Client: My target is a HigA2-like helix-turn-helix domain-containing protein from Vibrio, possibly just one domain of it: MNDEKIKQELQKIIKNEYDCSKLVQREFAELLCKKQSRLCGILNNSIGTISISSLLDLVIKIGWKVETKSNSTSRYGFTLKRDSEKYREWKKGVAKMKRLRTAKTT

My starting antibody Fv is: VH: EVQLVESGGGLVRPGRSLRLSCTVSGFTVSDYDMSWVRQAPGKGLEWISFIDNDIDDPTKEYAASVKGRFTISRDDSKNIAYLQMNSLKTEDTAVYYCTRILWYISFGTEKGAFDVWGQGTTVTVSS VL: DIQMTQSPSSLSASVGDRVTITCRTSQDIKTYLAWYQQKPGKAPKLLIFDADTLQTGVPSRFSGSGSGTVFTLTISSLQPEDFAAYYCQQAFEKPWTFGQGTRLEIK

Backbone model:
């Protein structure tokens, strides 16, 4: 699998989490500790200059962990398994962001 | 050590109810999605129910064979999952396994497998 | 629902043999397939997920391959503890469905 396909798959994970979170881009970027302009690029398929390492860092913050494949049929690759504790912390952060939005609008 | 222990099985007559419990140790149930899978005597495996770990309103799903009769639930404070089985039929006779979901990414798509299973509890529905 | 058909339904083999079990699906499920081992009187154990990825702690003599509608589980050198039933499971969509199982017996 080439670098562009890996980037596209990592981007898809981030896009799906953004969609499921129901946060606006500014809130999602704040939770990831990234500038909104970088997130906008990721969400709008402008990933050519973004490193695989940078995309993996975001996926890890969302609650995935990287494990190397340990089977005899693969000399390269990794798998992403749910890091359940980090994911629950991520979901708590999403909920907190929504509460702060509601408090400000009232 | 990660462990699931099912209980509450037994012999019941058709039309009756049972509640199965799944007691969890070695991990926090509130971090995981859970399922029930059953195996009729001498037969293969059948997924029957799923519950996610959403804090406020967990999503629950059922196989057609049990929908409307069985209810999955969880009590995260007690580290327990439940399966309430109502209107039992003879075809519900099986060993019932509580399972934990391993979620993984296959290049952008989240998919599940059953990575931890309990020892099972036997439910026999007979006249 | 996605139908899963394993072949063979049973086979006899000797320690040290190489065996292959096939799972066929009623529709394209990409790579979203898992394999389980079940010893008599015991709960199933996850061996492989995503068609070819070994679960942690599973011996390297187990391997999986395939995509689309045909998948294989291979055991490269049978050990005494490998005599069990084997099930495939599709993870493409609910209801998640299993193959009917393959029983591997000592010859």
């Amino acid at each position: 699998m080439n670098d562009e396909k890996i980037k596209q798959e990592l981007q898809k994970i981030i896009k799906n989490e953004y969609d499921c979170s129901k946060l606006v881009q500014r809130e999602f970027a704040e939770l990831l500790c990234k500038k909104q302009s970088r997130l906008c690029g990721i969400l709008n398929n402008s990933i050519g200059t973004i490193s695989i390492s940078s995309l993996l860092d975001l996926v890890i913050k969302i609650g995935w962990k990287v494990e190397t494949k340990s089977n005899s049929t693969s000399r390269y690759g990794f798998t992403l398994k749910r890091d359940s504790e980090k994911y629950r912390e991520w979901k708590k952060g999403v909920a907190k962001m929504k509460r702060l939005r509601t408090a400000k609008t009232t | 050590e990660v462990q699931l222990v099912e209980s509450g099985g037994g012999l019941v007559r058709p039309g009756r109810s049972l509640r199965l419990s799944c007691t969890v140790s070695g991990f926090t149930v509130s971090d995981y999605d859970m399922s029930w899978v059953r195996q009729a005597p001498g037969k293969g495996l059948e997924w029957i129910s799923f519950i996610d770990n959403d804090i406020d309103d967990p999503t629950k799903e059922y196989a057609a064979s049990v929908k409307g009769r069985f209810t999955i639930s969880r009590d995260d404070s007690k580290n327990i999952a439940y399966l309430q089985m109502n209107s039992l039929k003879t075809e519900d006779t099986a060993v019932y396994y509580c399972t934990r979901i391993l979620w993984y990414i296959s290049f952008g798509t989240e998919k599940g497998a059953f990575d931890v299973w309990g020892q099972g509890t036997t439910v026999t529905v007979s006249s | 629902d996605i139908q899963m058909t394993q072949s063979p339904s049973s086979l006899s083999a000797s320690v040290g043999d190489r065996v292959t079990i096939t799972c066929r699906t009623s529709q394209d499920i990409k790579t979203y397939l898992a394999w389980y081992q079940q010893k008599p009187g015991k709960a199933p154990k996850l061996l492989i997920f995503d068609a070819d990825t070994l679960q942690t702690g599973v011996p390297s003599r187990f391997s999986g391959s395939g995509s689309g509608t045909v998948f294989t589980l291979t055991i490269s050198s049978l050990q005494p503890e490998d005599f069990a039933a084997y099930y495939c499971q599709q993870a493409f969509e609910k209801p998640w469905t299993f193959g009917q199982g393959t029983r591997l017996e000592i010859k």

Where is the site?

Consultant: It spans target strands carrying Trp64 and Leu80 to Arg82, helices bearing Ile13 and Arg88, and loops around Lys69 and Arg75. All structures and outcomes here are computed, with no experimental check. Numbering runs sequentially along each chain; residues marked heavy or light are the binder's, the rest the target's.

Client: Would heavy Asp31→Asn/heavy Glu110→Thr tighten or loosen the grip?

Consultant: Tighten it, by prediction, making this the running best. In CDR-H1, heavy Asn31 gives up a salt bridge to Arg88 but hydrogen-bonds to Ser84 and meets Glu85, which may prefer a neutral neighbour. In CDR-H3, heavy Thr110 stays against Trp64 without the old Arg82 salt bridge. Neither change earns the credit alone.

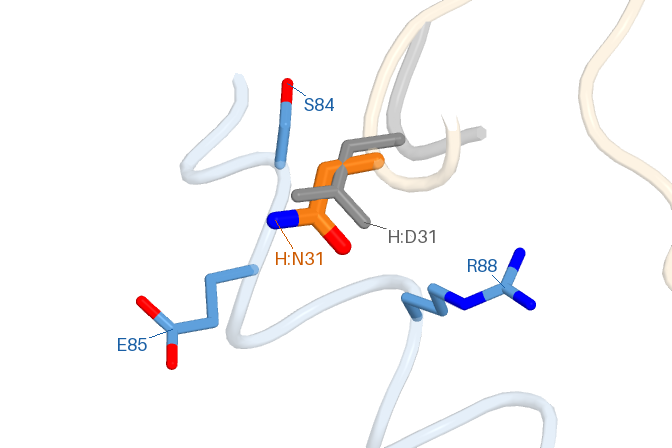
Heavy Asp31→Asn near Ser84, Glu85 and Arg88, with the old side chain gray, the new orange and target residues blue. Dashes in these pictures mark polar contacts in a single prediction; only those that persist from model to model count as bonds in the text.

Client: Imagine the running best with heavy Tyr104→His/heavy Thr110→Arg/light Asp52→Glu. How does affinity compare?

Consultant: Far lower, as modelled, with no reliable placement. Heavy Tyr104 only grazes the target, whereas heavy Thr110 touches Trp64 and light Asp52 pairs with Lys69. Arginine near Arg82 may be repelled.

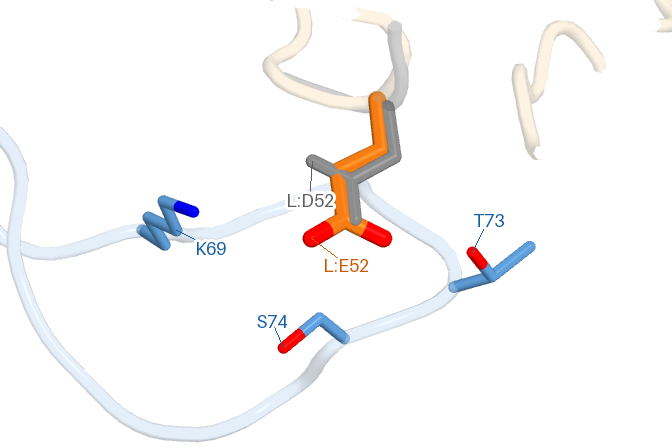
Light Asp52→Glu near Lys69 and Ser74, overlaid on the earlier pose.

Client: What does heavy Leu102→Glu/heavy Ile105→Gly/heavy Thr110→Pro do to affinity?

Consultant: Sharply reduces predicted affinity, leaving the pose uncertain. The original residues rest against Lys81 and the hydrophobic patch of Ile13, Trp64 and Leu80. Glycine offers that patch no side chain, and proline may distort CDR-H3.

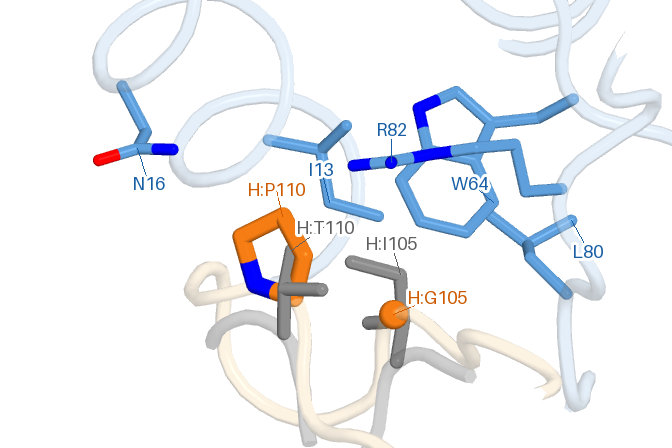
Heavy Ile105→Gly/heavy Thr110→Pro near Ile13, Trp64 and Leu80.

Client: Does heavy Asn31→Asp/heavy Asp33→Glu/heavy Ser106→Asp tighten the grip or loosen it?

Consultant: It is expected to loosen it greatly, with no dependable pose. Heavy 31 returns to its starting charge near Glu85. The other two positions have no steady contacts here, so contacts hardly explain so large a drop.

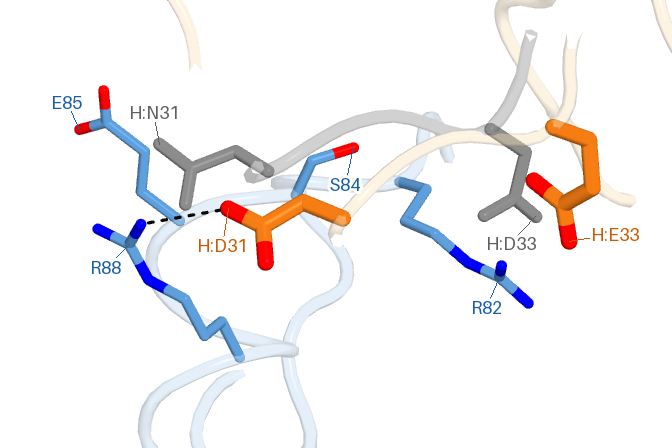
Heavy Asn31→Asp/heavy Asp33→Glu near Ser84, Glu85 and Arg88.

Client: Suppose the only difference is heavy Asn53→Tyr/heavy Leu102→Phe. How does affinity compare?

Consultant: Lower, in the prediction. In CDR-H2, heavy Tyr53 trades a hydrogen bond with Arg88 for packing against Tyr87, while heavy Phe102 still meets Lys81. Heavy Asn31 stops packing against Ser84 and light Asp52 loses Lys69, so the rings may shift the binder.

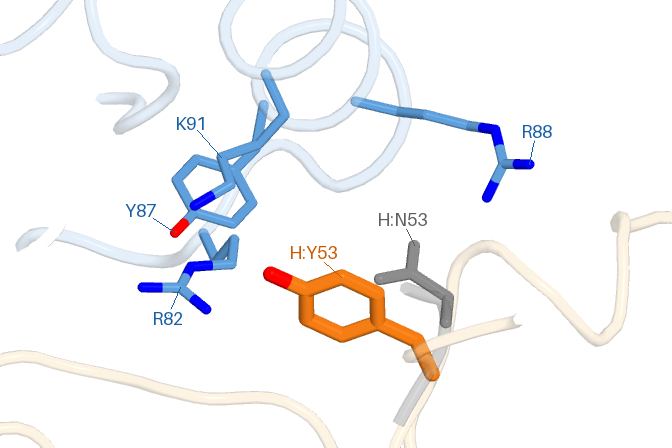
Heavy Asn53→Tyr near Tyr87 and Arg88.

Client: What happens to affinity with heavy Ser30→Glu/heavy Tyr32→Phe?

Consultant: Predicted affinity rises, and both changes carry forward. Heavy Glu30 replaces a backbone hydrogen bond to Arg88 with a salt bridge and packing, plausibly helped by its reach and charge. Heavy Phe32 lies against Ser84 as the tyrosine does.

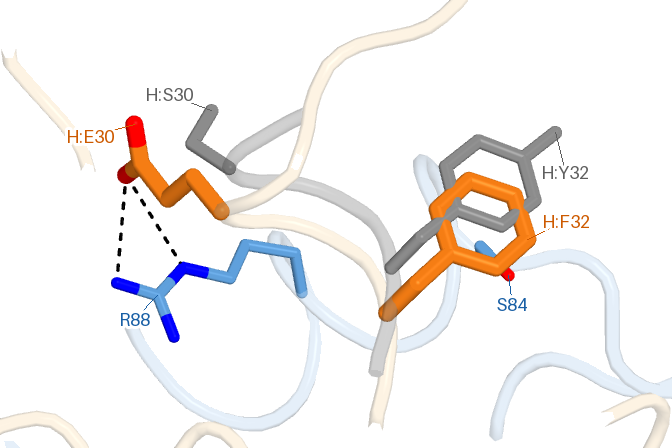
Heavy Ser30→Glu/heavy Tyr32→Phe beside Ser84 and Arg88.

Client: Would heavy Ile105→Ala/heavy Phe107→Gly/light Phe92→Glu tighten or loosen the hold?

Consultant: Tighten it, as computed, giving a new running best. Heavy Ala105 retains the hydrophobic patch and the backbone bond to Leu80. Heavy 107 leaves Arg75 and brushes Glu9 and Lys12, while heavy Gly108 gains a backbone hydrogen bond to Asn16. Smaller residues may let the loop settle. Light 92 has no steady contact either way.

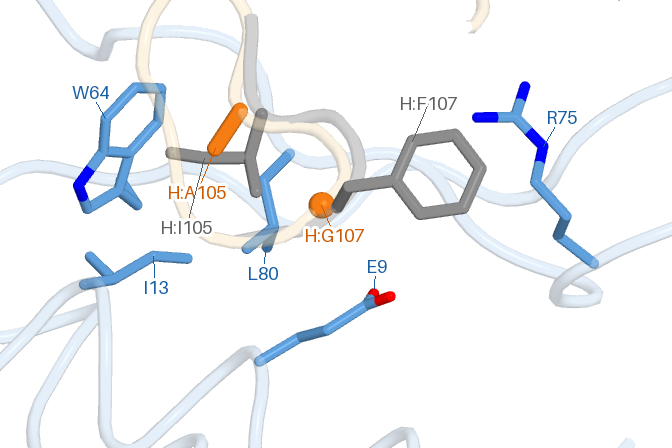
Heavy Ile105→Ala/heavy Phe107→Gly near Ile13, Trp64, Arg75 and Leu80.

Client: Picture that design with heavy Leu102→Tyr/heavy Gly108→Ser. How does affinity compare?

Consultant: Much lower, by prediction. Heavy Tyr102 adds a hydrogen bond to Lys81, and heavy Ser108 keeps Asn16 while touching Lys12. But heavy Ala105 loses Ile13, and heavy Ser106 and light Asp50 both lose Arg75, suggesting a displaced loop.

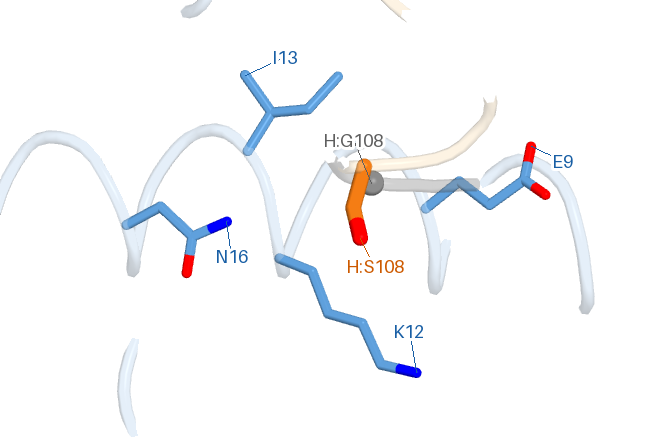
Heavy Gly108→Ser near Lys12, Ile13 and Asn16.

Client: What does heavy Asn31→Ala/heavy Gly108→Ser do to affinity?

Consultant: Leaves predicted affinity about the same, so the running best stands. Heavy Ala31 still meets Ser84 and Glu85. Heavy Ser108 behaves as before, and heavy 105 and 106 lose the same contacts, but light Thr56 gains hydrogen bonds to Glu67 and Lys81, and heavy Asn53 to Lys91. That casts suspicion on heavy Tyr102 in the previous trial.

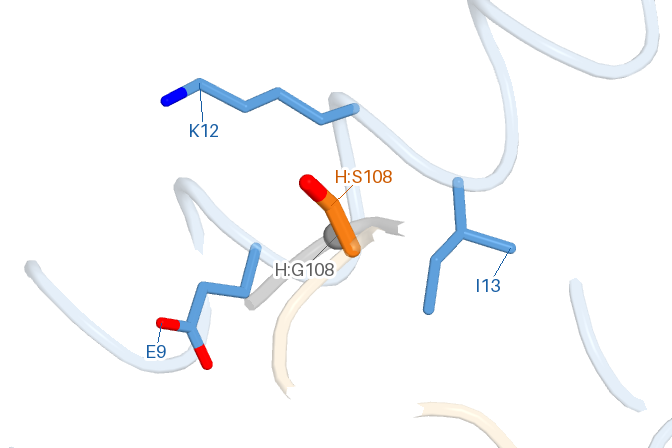
Heavy Gly108→Ser near Glu9, Lys12 and Ile13.

Client: Would heavy Phe32→Tyr/light Asp52→Ser tighten or loosen the grip?

Consultant: Likely neither, as modelled, and the running best stays. Either ring at heavy 32 meets Ser84. In CDR-L2, light Ser52 gives up Lys69 and Ser74, and light Asp50 loses Arg75, while light Phe49 gains Thr79. Those salt bridges seem dispensable here.

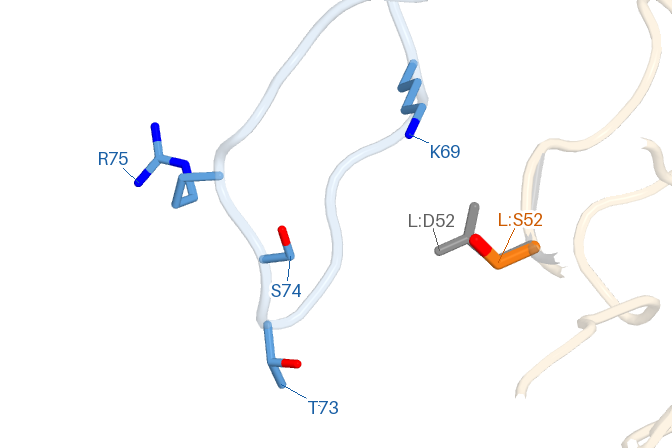
Light Asp52→Ser near Lys69, Ser74 and Arg75.

Client: Imagine heavy Ser106→Leu/heavy Gly108→Lys. How does affinity compare?

Consultant: Far lower in the prediction, with no trustworthy pose. Leucine cannot make the serine's hydrogen bond to Arg75, and lysine brings bulk and positive charge near Lys12, where glycine bonds to Asn16. Either could be responsible.

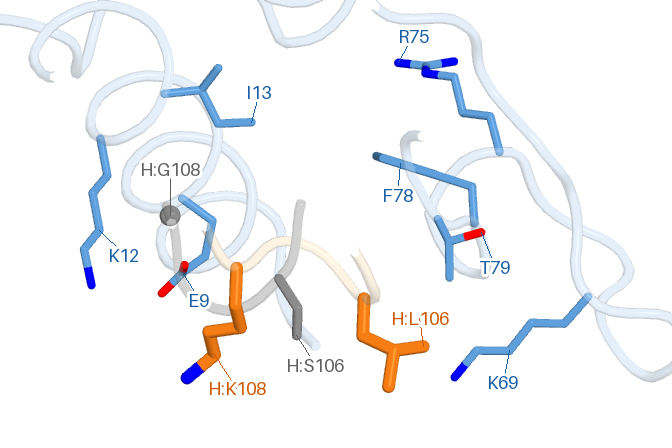
Heavy Ser106→Leu/heavy Gly108→Lys near Lys12 and Arg75.

Client: How does heavy Gly108→Pro/light Gln55→His affect affinity?

Consultant: It reduces predicted affinity. Heavy Pro108 touches Lys12 but loses the Asn16 bond, perhaps because proline restricts the backbone and lacks an amide hydrogen. Light His55 drops glutamine's hydrogen bond to Lys81. Light Asp50 gains Thr79, but packing against Leu80, Lys81 and Lys69 thins.

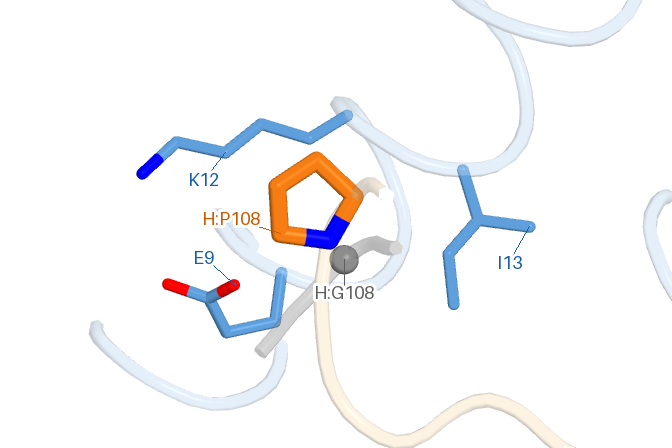
Heavy Gly108→Pro near Glu9, Lys12 and Ile13.

Client: Is the grip tighter or looser with heavy Ile55→Phe/heavy Thr109→Glu?

Consultant: Neither, by prediction, so these aren't kept. Heavy Phe55 extends its packing from Lys92 to Arg88 and Lys91, and heavy Glu109 turns a glancing contact with Lys12 into a salt bridge. Light Asp50 loses Arg75, possibly offsetting those gains.

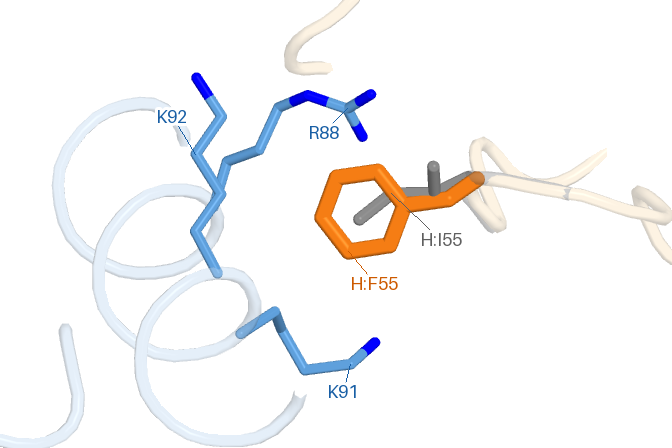
Heavy Ile55→Phe beside Arg88, Lys91 and Lys92.

Client: Suppose the running best carries heavy Thr110→Tyr/light Asp52→Ser. How does affinity compare?

Consultant: Lower, as computed. Heavy Tyr110 reaches beyond Trp64 to Ile13 and Glu17, and light Ser52 holds Lys69 by a hydrogen bond instead of a salt bridge. Despite gains elsewhere, heavy Ser106 and light Asp50 lose Arg75, and light Phe49 loses Lys81. With the serine tolerated earlier, the bulky tyrosine is the likelier cause.

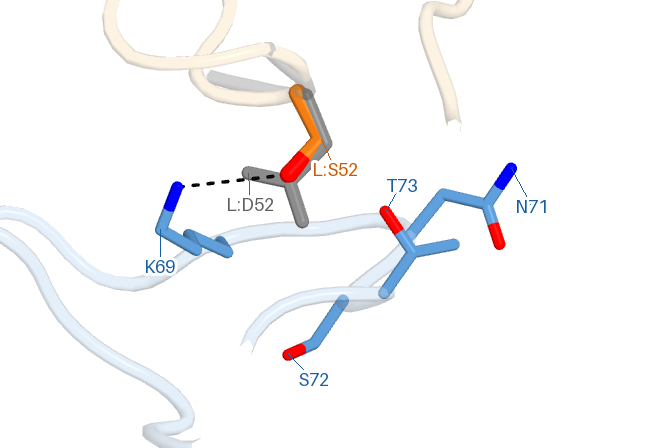
Light Asp52→Ser near Lys69, with the old binder overlaid on the new pose.

Client: What does heavy Leu102→Asp/heavy Trp103→Gln/light Asp50→His do to affinity?

Consultant: Predicted affinity falls steeply, and placement becomes unreliable. The trial replaces the residues lying against Lys81 and Arg82 and removes the acid facing Arg75. Losing nonpolar bulk may unsettle heavy 103's backbone pairing with Arg82.

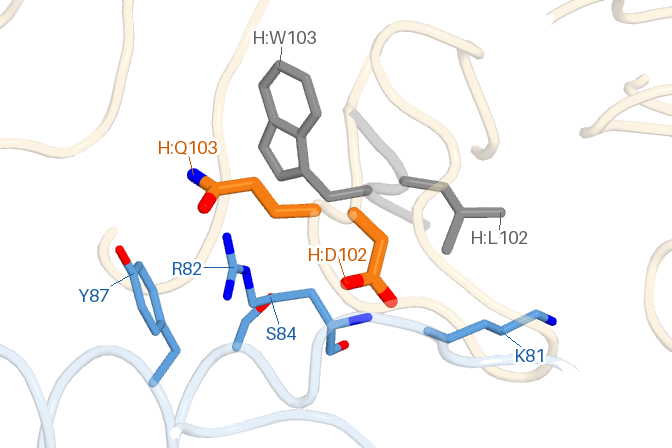
Heavy Leu102→Asp/heavy Trp103→Gln near Lys81 and Arg82, overlaid on the earlier pose.

Client: Would heavy Ala105→Asp/heavy Gly108→Ala/light Asp50→Tyr tighten or loosen the hold?

Consultant: Loosen it greatly, by prediction, with no convincing pose. Aspartate puts charge against the hydrophobic patch, a plausible cause, though the trial also alters the glycine at Asn16 and removes the acid facing Arg75.

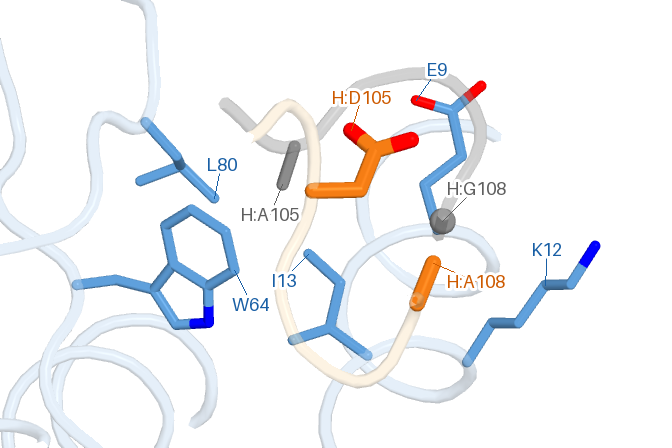
Heavy Ala105→Asp/heavy Gly108→Ala near Ile13, Trp64 and Leu80, overlaid on the earlier pose.

Client: Which design is best overall?

Consultant: The one with heavy Ser30→Glu/heavy Asp31→Asn/heavy Tyr32→Phe/heavy Ile105→Ala/heavy Phe107→Gly/heavy Glu110→Thr/light Phe92→Glu. Its interface is confidently modelled, and its predicted affinity is far above the start's: VH: EVQLVESGGGLVRPGRSLRLSCTVSGFTVENFDMSWVRQAPGKGLEWISFIDNDIDDPTKEYAASVKGRFTISRDDSKNIAYLQMNSLKTEDTAVYYCTRILWYASGGTTKGAFDVWGQGTTVTVSS VL: DIQMTQSPSSLSASVGDRVTITCRTSQDIKTYLAWYQQKPGKAPKLLIFDADTLQTGVPSRFSGSGSGTVFTLTISSLQPEDFAAYYCQQAEEKPWTFGQGTRLEIK

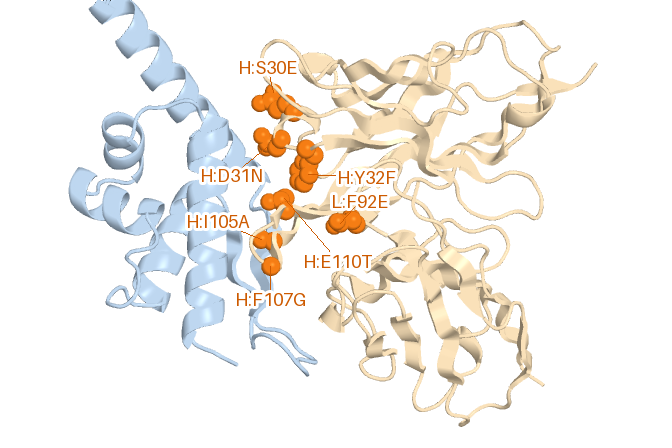
The final complex, target pale blue and binder pale orange, with changed side chains as orange spheres.

Client: What does this target want from a binder?

Consultant: The predictions favor a CDR-H3 that pairs its backbone with Leu80 and Arg82: leucine at heavy 102, tryptophan at 103, a small nonpolar residue at 105, serine at 106, glycine at 107, glycine or serine at 108, and threonine at 110. They also favor glutamate at heavy 30 facing Arg88, a neutral heavy 31, and polar CDR-L2 residues facing Lys69, Arg75 and Lys81.

Avoid rings or acids at heavy 102, glycine or charge at 105, and proline or large residues at 108 and 110, though all these appear only alongside other changes. Extra contacts seem to bring little when existing ones slip.